Engineer: The target is a putative zinc-finger domain-containing protein from Neisseria. These are the two chains we start from.

Target sequence: MLIKCKEACRLLSEQQDRPLSVQEQITLRLHLTYCSHCRKYSRQMQQISDSMEEWLKHLSEEHKK
Starting binder, the first parent sequence: PSEAIEIIKKEGEKLFNIFKQINKQTDEEEAKKLMEEFKKVANELIKELEEQGPEDALKELLEEAKDLIEKALKVFGNKLKMFN

This is the structural model for those sequences.
């Protein structure tokens, strides 16, 4: 079943809080295969979250000095 | 000195929490409200970092923060497209 971008956004959000069911994972993966906006959003969101944690770590290292 | 760094840390944590909240939003109007708050806190963070002046380590952190904020705003644009 094809989902719309809004539903993909919901599943991406739910995935941050809980494991998705097998059906949810398949549905989301199919959408990300065909929708570059949602695929780009998902990748960028994760990259930025990782970088923000690293930034806070760098700041804490300077604070300890 | 350490008081300024602590303020910057708290502002950074607040900014990143808002980013996480935006990514969890499925309501467009709530996401837009949080995106505006993100921009406000981001400006405050940058201003505080710039006020620390000549410390080379904080200058690097300033440039990294600017880059992250720019990328976050781009992500917000992509998220808004998901509501259409």
């Amino acid at each position: 079943m094809l989902i719309k971008c809004k539903e993909a956004c919901r599943l991406l959000s739910e995935q941050q809080d809980r494991p998705l069911s097998v059906q949810e994972q398949i549905t989301l993966r199919l959408h990300l295969t065909y929708c570059s906006h949602c695929r780009k959003y998902s990748r960028q969101m994760q990259q930025i979250s990782d970088s923000m944690e690293e930034w806070l770590k760098h700041l804490s290292e300077e604070h300890k000095k | 000195p350490s008081e300024a760094i602590e303020i910057i840390k708290k502002e950074g944590e607040k900014l990143f929490n808002i980013f996480k909240q935006i990514n969890k939003q499925t309501d467009e109007e709530e996401a837009k409200k949080l995106m505006e708050e993100f921009k406000k806190v981001a400006n405050e963070l940058i201003k505080e970092l710039e006020e620390q002046g000549p410390e080379d380590a904080l200058k690097e952190l300033l440039e990294e923060a600017k880059d992250l904020i720019e990328k976050a705003l781009k992500v917000f644009g992509n998220k808004l497209k998901m509501f259409n």

Every structure and binding effect discussed here is a computed estimate that only experiments could confirm.

Step one is K81E, in helix 3 of the binder. Should it go into the affinity-maturation round?

Analyst: Optional; predicted binding seems unaffected. The binder's K81 lies against the target's H37, and E81 does the same. The mutation reverses the charge yet keeps the neighbour, so charge probably matters little at this spot. M82, next door, loses a backbone-to-backbone hydrogen bond with the target's K6 in this model, without a visible penalty. The parent sequence stays as it was.

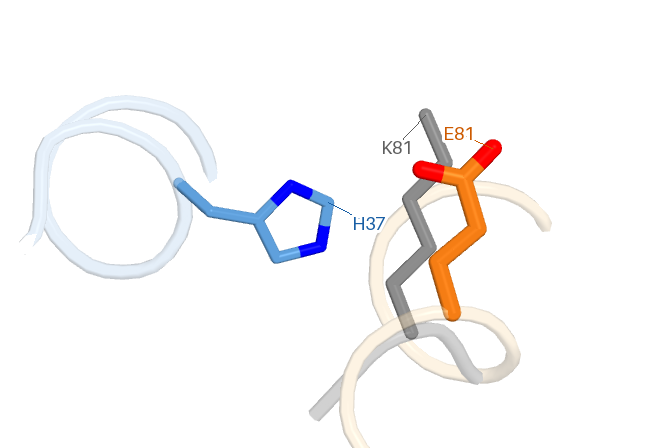
Close-up of K81E, with the old side chain in gray, the new one in orange and the target's H37 in blue. Only one of the repeated predictions is pictured each time, with dashes for its possible hydrogen bonds; the discussion ignores those that don't recur across predictions.

Engineer: Next is L49W, in helix 2. Is the binding of the binder to the target lower or higher after it?

Analyst: Neither; the prediction is essentially the same. L49 only grazes the target's W55, while W49 lies firmly against it. But the binder's L45 and L61 both lose their contact with that same W55. My inference is that the larger side chain mostly replaces contacts its neighbours already made. L49 stays in the parent sequence.

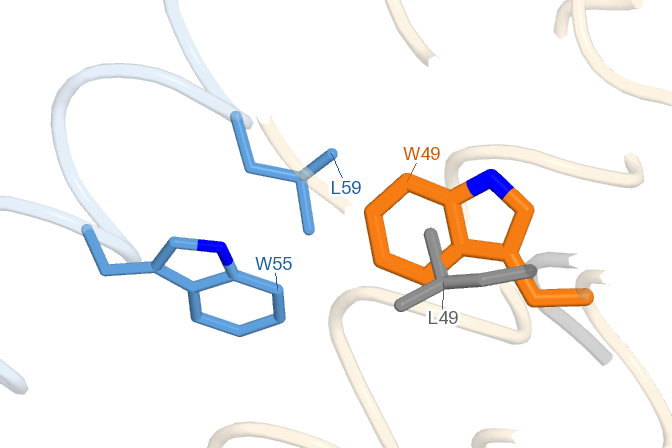
Close-up of L49W, with the target's W55 and L59.

Engineer: True or false: relative to the parent sequence, N78D in helix 3 would favor binding to the target.

Analyst: False; predicted binding would be unaffected. N78 hydrogen-bonds to the target's Q44. D78 gives that up and rests against the target's Y41 instead, while the binder's K79 loses its own hydrogen bond to Y41. Since the model shows no cost, the bond to Q44 is probably worth little. The mutation is not carried forward.

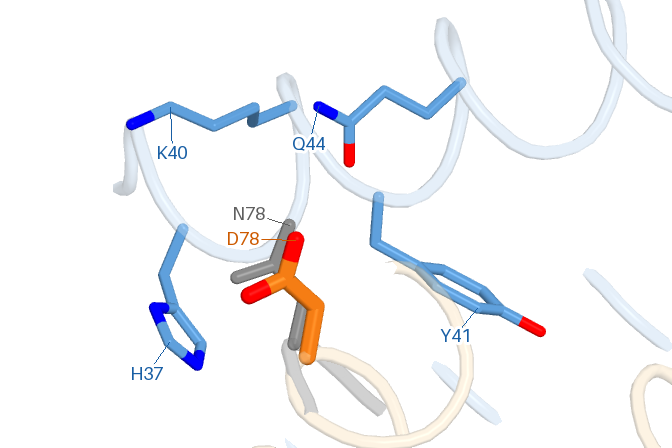
Close-up of N78D, with the target's H37, K40, Y41 and Q44.

Engineer: L58R puts a charged residue near the start of helix 3. Is this binder improved by it?

Analyst: It appears not; nothing changes in the prediction. Neither L58 nor R58 makes a steady contact with the target, which fits a neutral result. The parent sequence keeps L58.

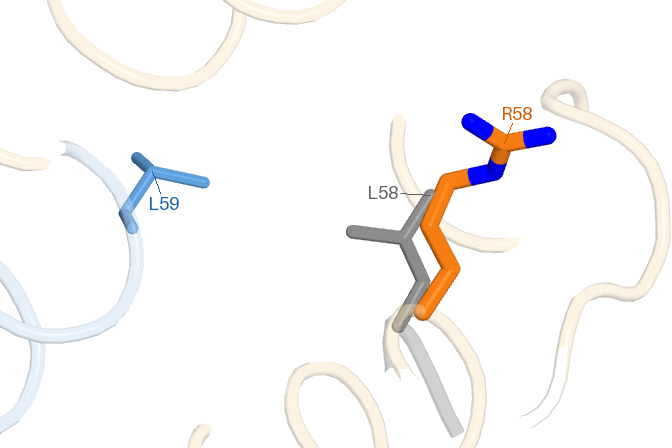
Close-up of L58R, with the target's L59.

Engineer: M82S is near the end of helix 3. Does binding to the target get worse or better with this variant?

Analyst: Worse, most likely, according to the model. M82 touches the target's C9, C38 and Y41, and its backbone hydrogen-bonds with the backbone of the target's K6. S82 loses all of that and touches only C5. Serine is short and polar, so it probably cannot fill the space methionine occupies. M82 stays.

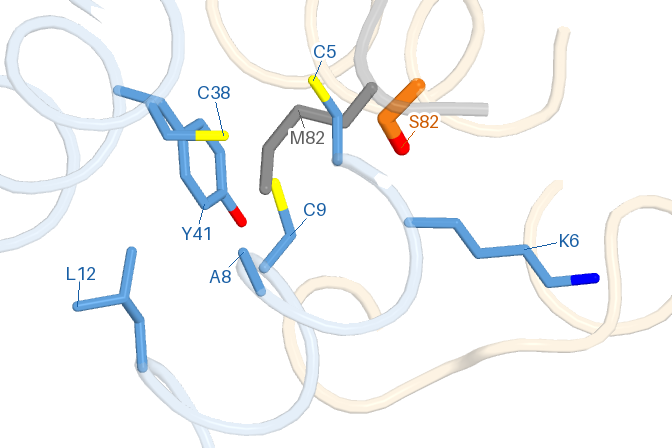
Close-up of M82S, with the target's C5, K6, A8, C9, L12, C38 and Y41.

Engineer: G12W replaces the smallest residue with the largest, in helix 1. Should it go into the round?

Analyst: Optional; the predicted binding holds level. G12 has only marginal contact with the target's W55 and L56. W12 lies against M52, W55 and L56, and its side chain hydrogen-bonds to the backbone of M52. Meanwhile the binder's K9 loses L59, E13 loses L56 and L45 loses W55. The new contacts are probably offset by those losses. The parent sequence is unchanged.

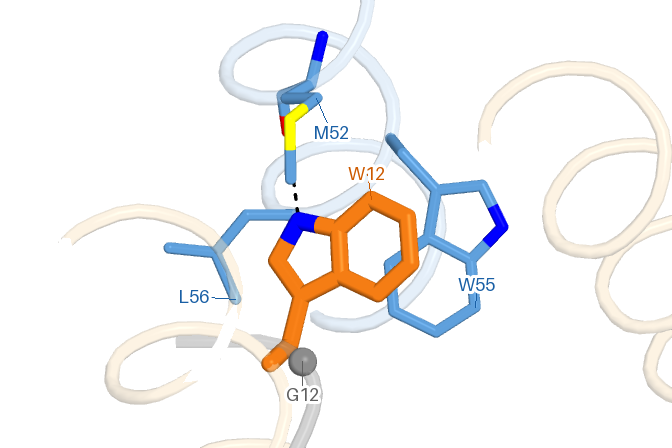
Close-up of G12W, with the target's M52, W55 and L56.

Engineer: Back to position 78, this time with N78M. Is binding lower or higher after it?

Analyst: Higher, by prediction, and plainly so. The hydrogen bond from N78 to the target's Q44 goes. In its place, M78 lies against H37, K40 and Y41, and its backbone hydrogen-bonds to H37. A long, nonpolar side chain probably covers this surface better than a short polar one; D78, also short and polar, brought no gain. The binder's N23 and K24 also shift their contacts, so the credit may not belong to the side chain alone. N78M joins the parent sequence, and later steps build on it.

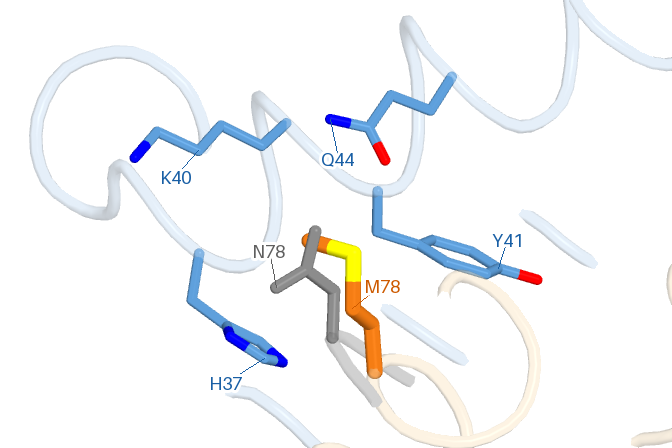
Close-up of N78M, with the target's H37, K40, Y41 and Q44.

Engineer: With M78 in place, true or false: S2K, in the loop before helix 1, would favor binding.

Analyst: False; the model expects binding to be unaffected. S2 hardly reaches the target's H63, whereas K2 lies against it, and the binder's I5 picks up L59. One flexible lysine resting on a single histidine probably adds very little. S2 remains.

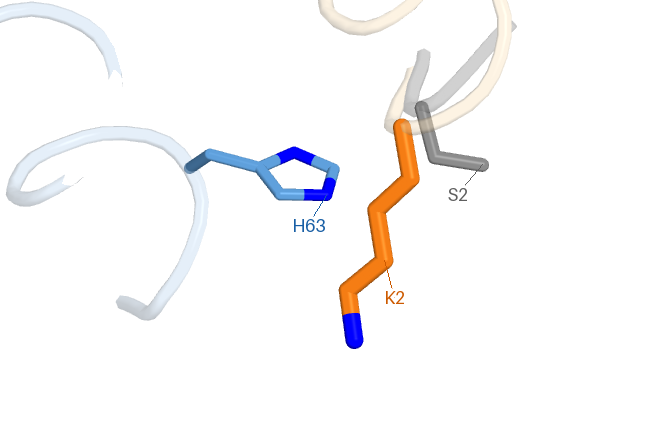
Close-up of S2K, with the target's H63.

Engineer: K71I, in helix 3, trades a charged side chain for a greasy one. Is the binder improved?

Analyst: It appears not; predicted binding stays put. K71 and I71 both rest against the target's I48, and with I71 the binder's V75 loses its contact there. Lysine's long carbon chain can probably cover I48 about as well as isoleucine does. The parent sequence keeps K71.

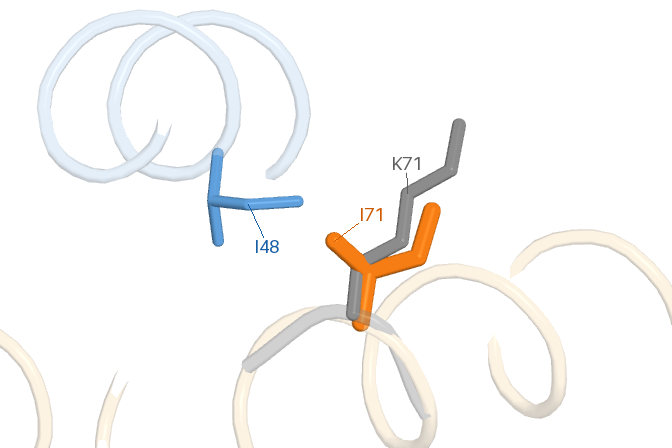
Close-up of K71I, with the target's I48.

Engineer: F38W swaps one aromatic residue for a larger one in helix 2. Does binding get worse or better?

Analyst: Most likely neither, on these predictions. F38 and W38 both lie against the target's M52. Phenylalanine probably already does this job, so extra aromatic surface makes little difference. F38 stays.

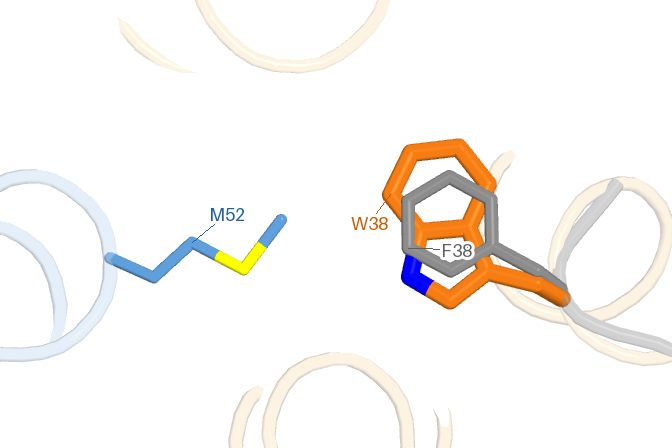
Close-up of F38W, with the target's M52.

Engineer: Should A65L, in the middle of helix 3, go into the round?

Analyst: Optional; no real change in binding is predicted. A65 and L65 both touch the target's W55. Around them, the binder's F16 gains W55 but loses S49 and E53, and L45 loses W55. The larger side chain seems to rearrange contacts around the tryptophan more than add to them. The mutation is left out.

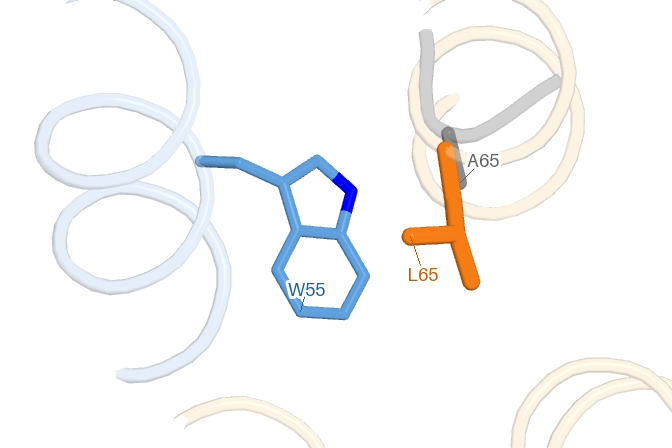
Close-up of A65L, with the target's W55.

Engineer: M82E returns to the end of helix 3. Is binding lower or higher after it?

Analyst: Lower, and by a large margin in the prediction. In the current parent sequence, M82 touches the target's C5, C9, H37, C38 and Y41, and keeps its backbone hydrogen bond with K6. E82 retains only C9. A negatively charged side chain is probably a poor substitute for a nonpolar one among these neighbours. M82 is kept.

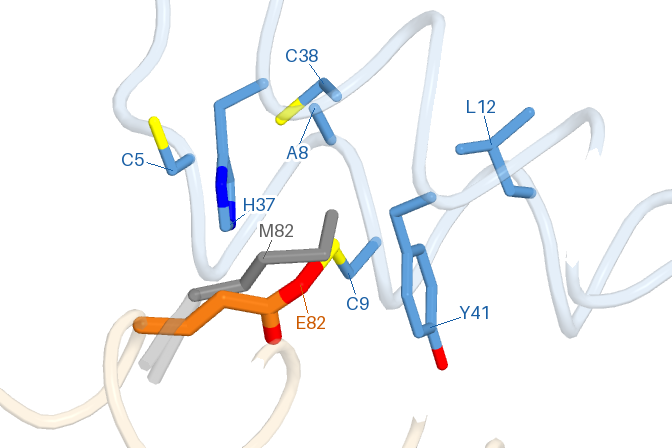
Close-up of M82E, with the target's C5, A8, C9, L12, H37, C38 and Y41.

Engineer: M82F keeps that position nonpolar. True or false: it would favor binding.

Analyst: False; it would strongly disfavor binding, the model predicts. F82 still touches all five residues that M82 does, so lost side-chain contact is not the explanation. The backbone hydrogen bond with K6 does disappear, but K81E lost it too without a visible penalty. Perhaps the rigid, bulky ring fits less comfortably than flexible methionine, though the contacts do not settle it. M82 stays again.

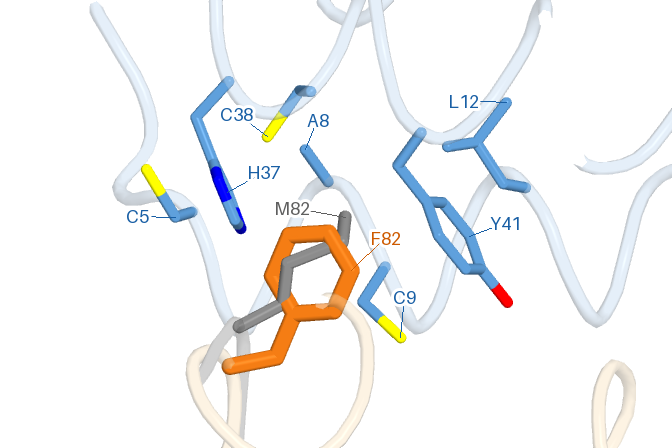
Close-up of M82F, with the target's C5, A8, C9, L12, H37, C38 and Y41.

Engineer: Is this binder improved by A72M, also in helix 3?

Analyst: It appears not; predicted binding worsens. A72 comes only lightly near the target's I48 and M52, while M72 rests against I48. Yet the binder's F16 loses E53 and L56, and F19 loses S49. The likely reason is size: a long side chain here may disturb the neighbouring phenylalanines. A72 remains.

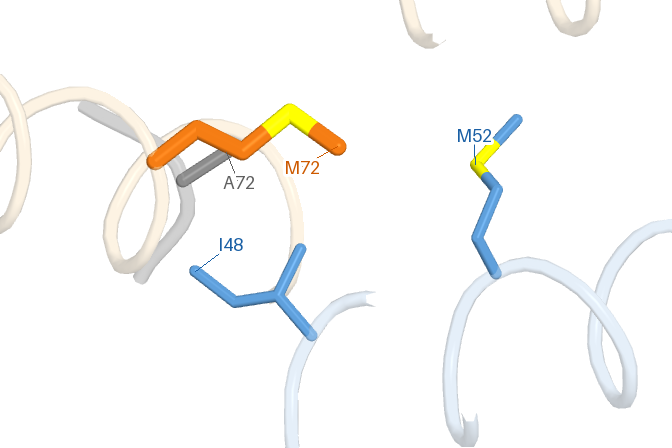
Close-up of A72M, with the target's I48 and M52.

Engineer: M82S again, now alongside M78. Does binding get worse or better?

Analyst: Worse, most likely; the prediction repeats the earlier direction. This time S82 keeps the backbone hydrogen bond with K6, but its side chain touches only C9, losing C5, H37, C38 and Y41. So that backbone bond alone does not appear to be enough; the small, polar side chain probably leaves too much uncovered. The parent sequence holds on to M82.

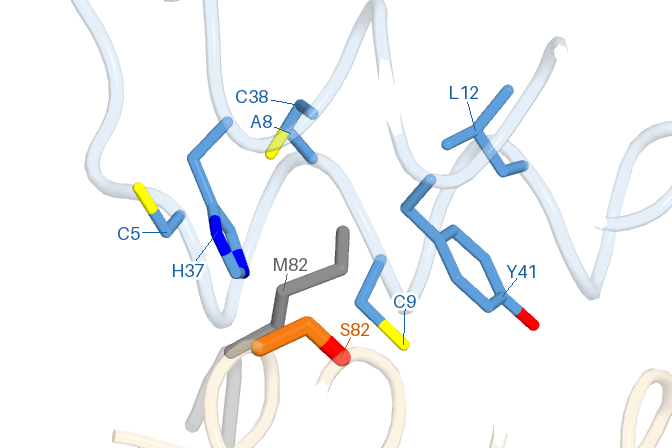
Close-up of M82S in the parent sequence with M78, with the target's C5, A8, C9, L12, H37, C38 and Y41.

Engineer: K9L is in helix 1. Should it go into the round?

Analyst: Yes; it seems to boost predicted binding. K9 and L9 both lie against the target's L59, so the neighbour is the same and the chemistry differs. Leucine, nonpolar and uncharged, probably suits a leucine partner better than lysine. The gain comes even though the binder's E64 loses its hydrogen bond to the target's H58. K9L joins the parent sequence.

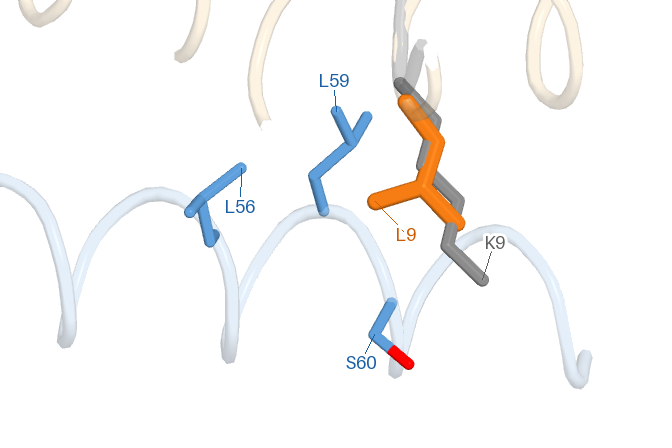
Close-up of K9L, with the target's L56, L59 and S60.

Engineer: Where does that leave the design?

Analyst: The overall best carries two mutations, N78M and K9L, and is predicted to bind far better than the starting binder.

Final binder: PSEAIEIILKEGEKLFNIFKQINKQTDEEEAKKLMEEFKKVANELIKELEEQGPEDALKELLEEAKDLIEKALKVFGMKLKMFN

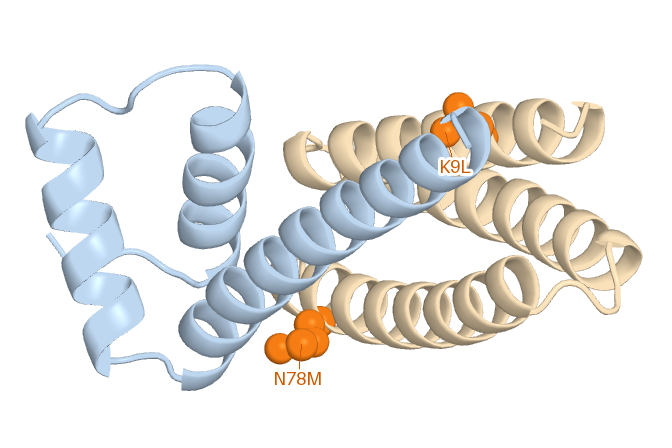
The whole final complex, with the target in pale blue, the binder in pale orange and the side chains that differ from the start as orange spheres.

Engineer: What does this target want from a binder?

Analyst: The predictions favor a largely nonpolar face built from helices 1 and 3, with help from helix 2. In the final model, the binder's F16, F19, L61, L68 and V75 cover a patch that includes the target's I48, M52, W55 and L56. K24 adds a salt bridge with D17. None of those six was mutated, so their importance is inferred from contacts alone.

The tested positions say more. Position 82 favors methionine: serine, glutamate and phenylalanine all look worse, so being nonpolar is not sufficient. Position 78 favors a long, nonpolar side chain near H37, K40 and Y41, with methionine ahead of asparagine and aspartate level with it. Position 9 favors leucine over lysine against L59.

The things to avoid are polar, charged or bulky aromatic replacements at 82, and methionine at 72. Added size also deserves caution: tryptophan at 12 or 49 and leucine at 65 bring no predicted gain, even where they touch more of the target. What counts is whether a new side chain adds to its neighbours' contacts or merely replaces them.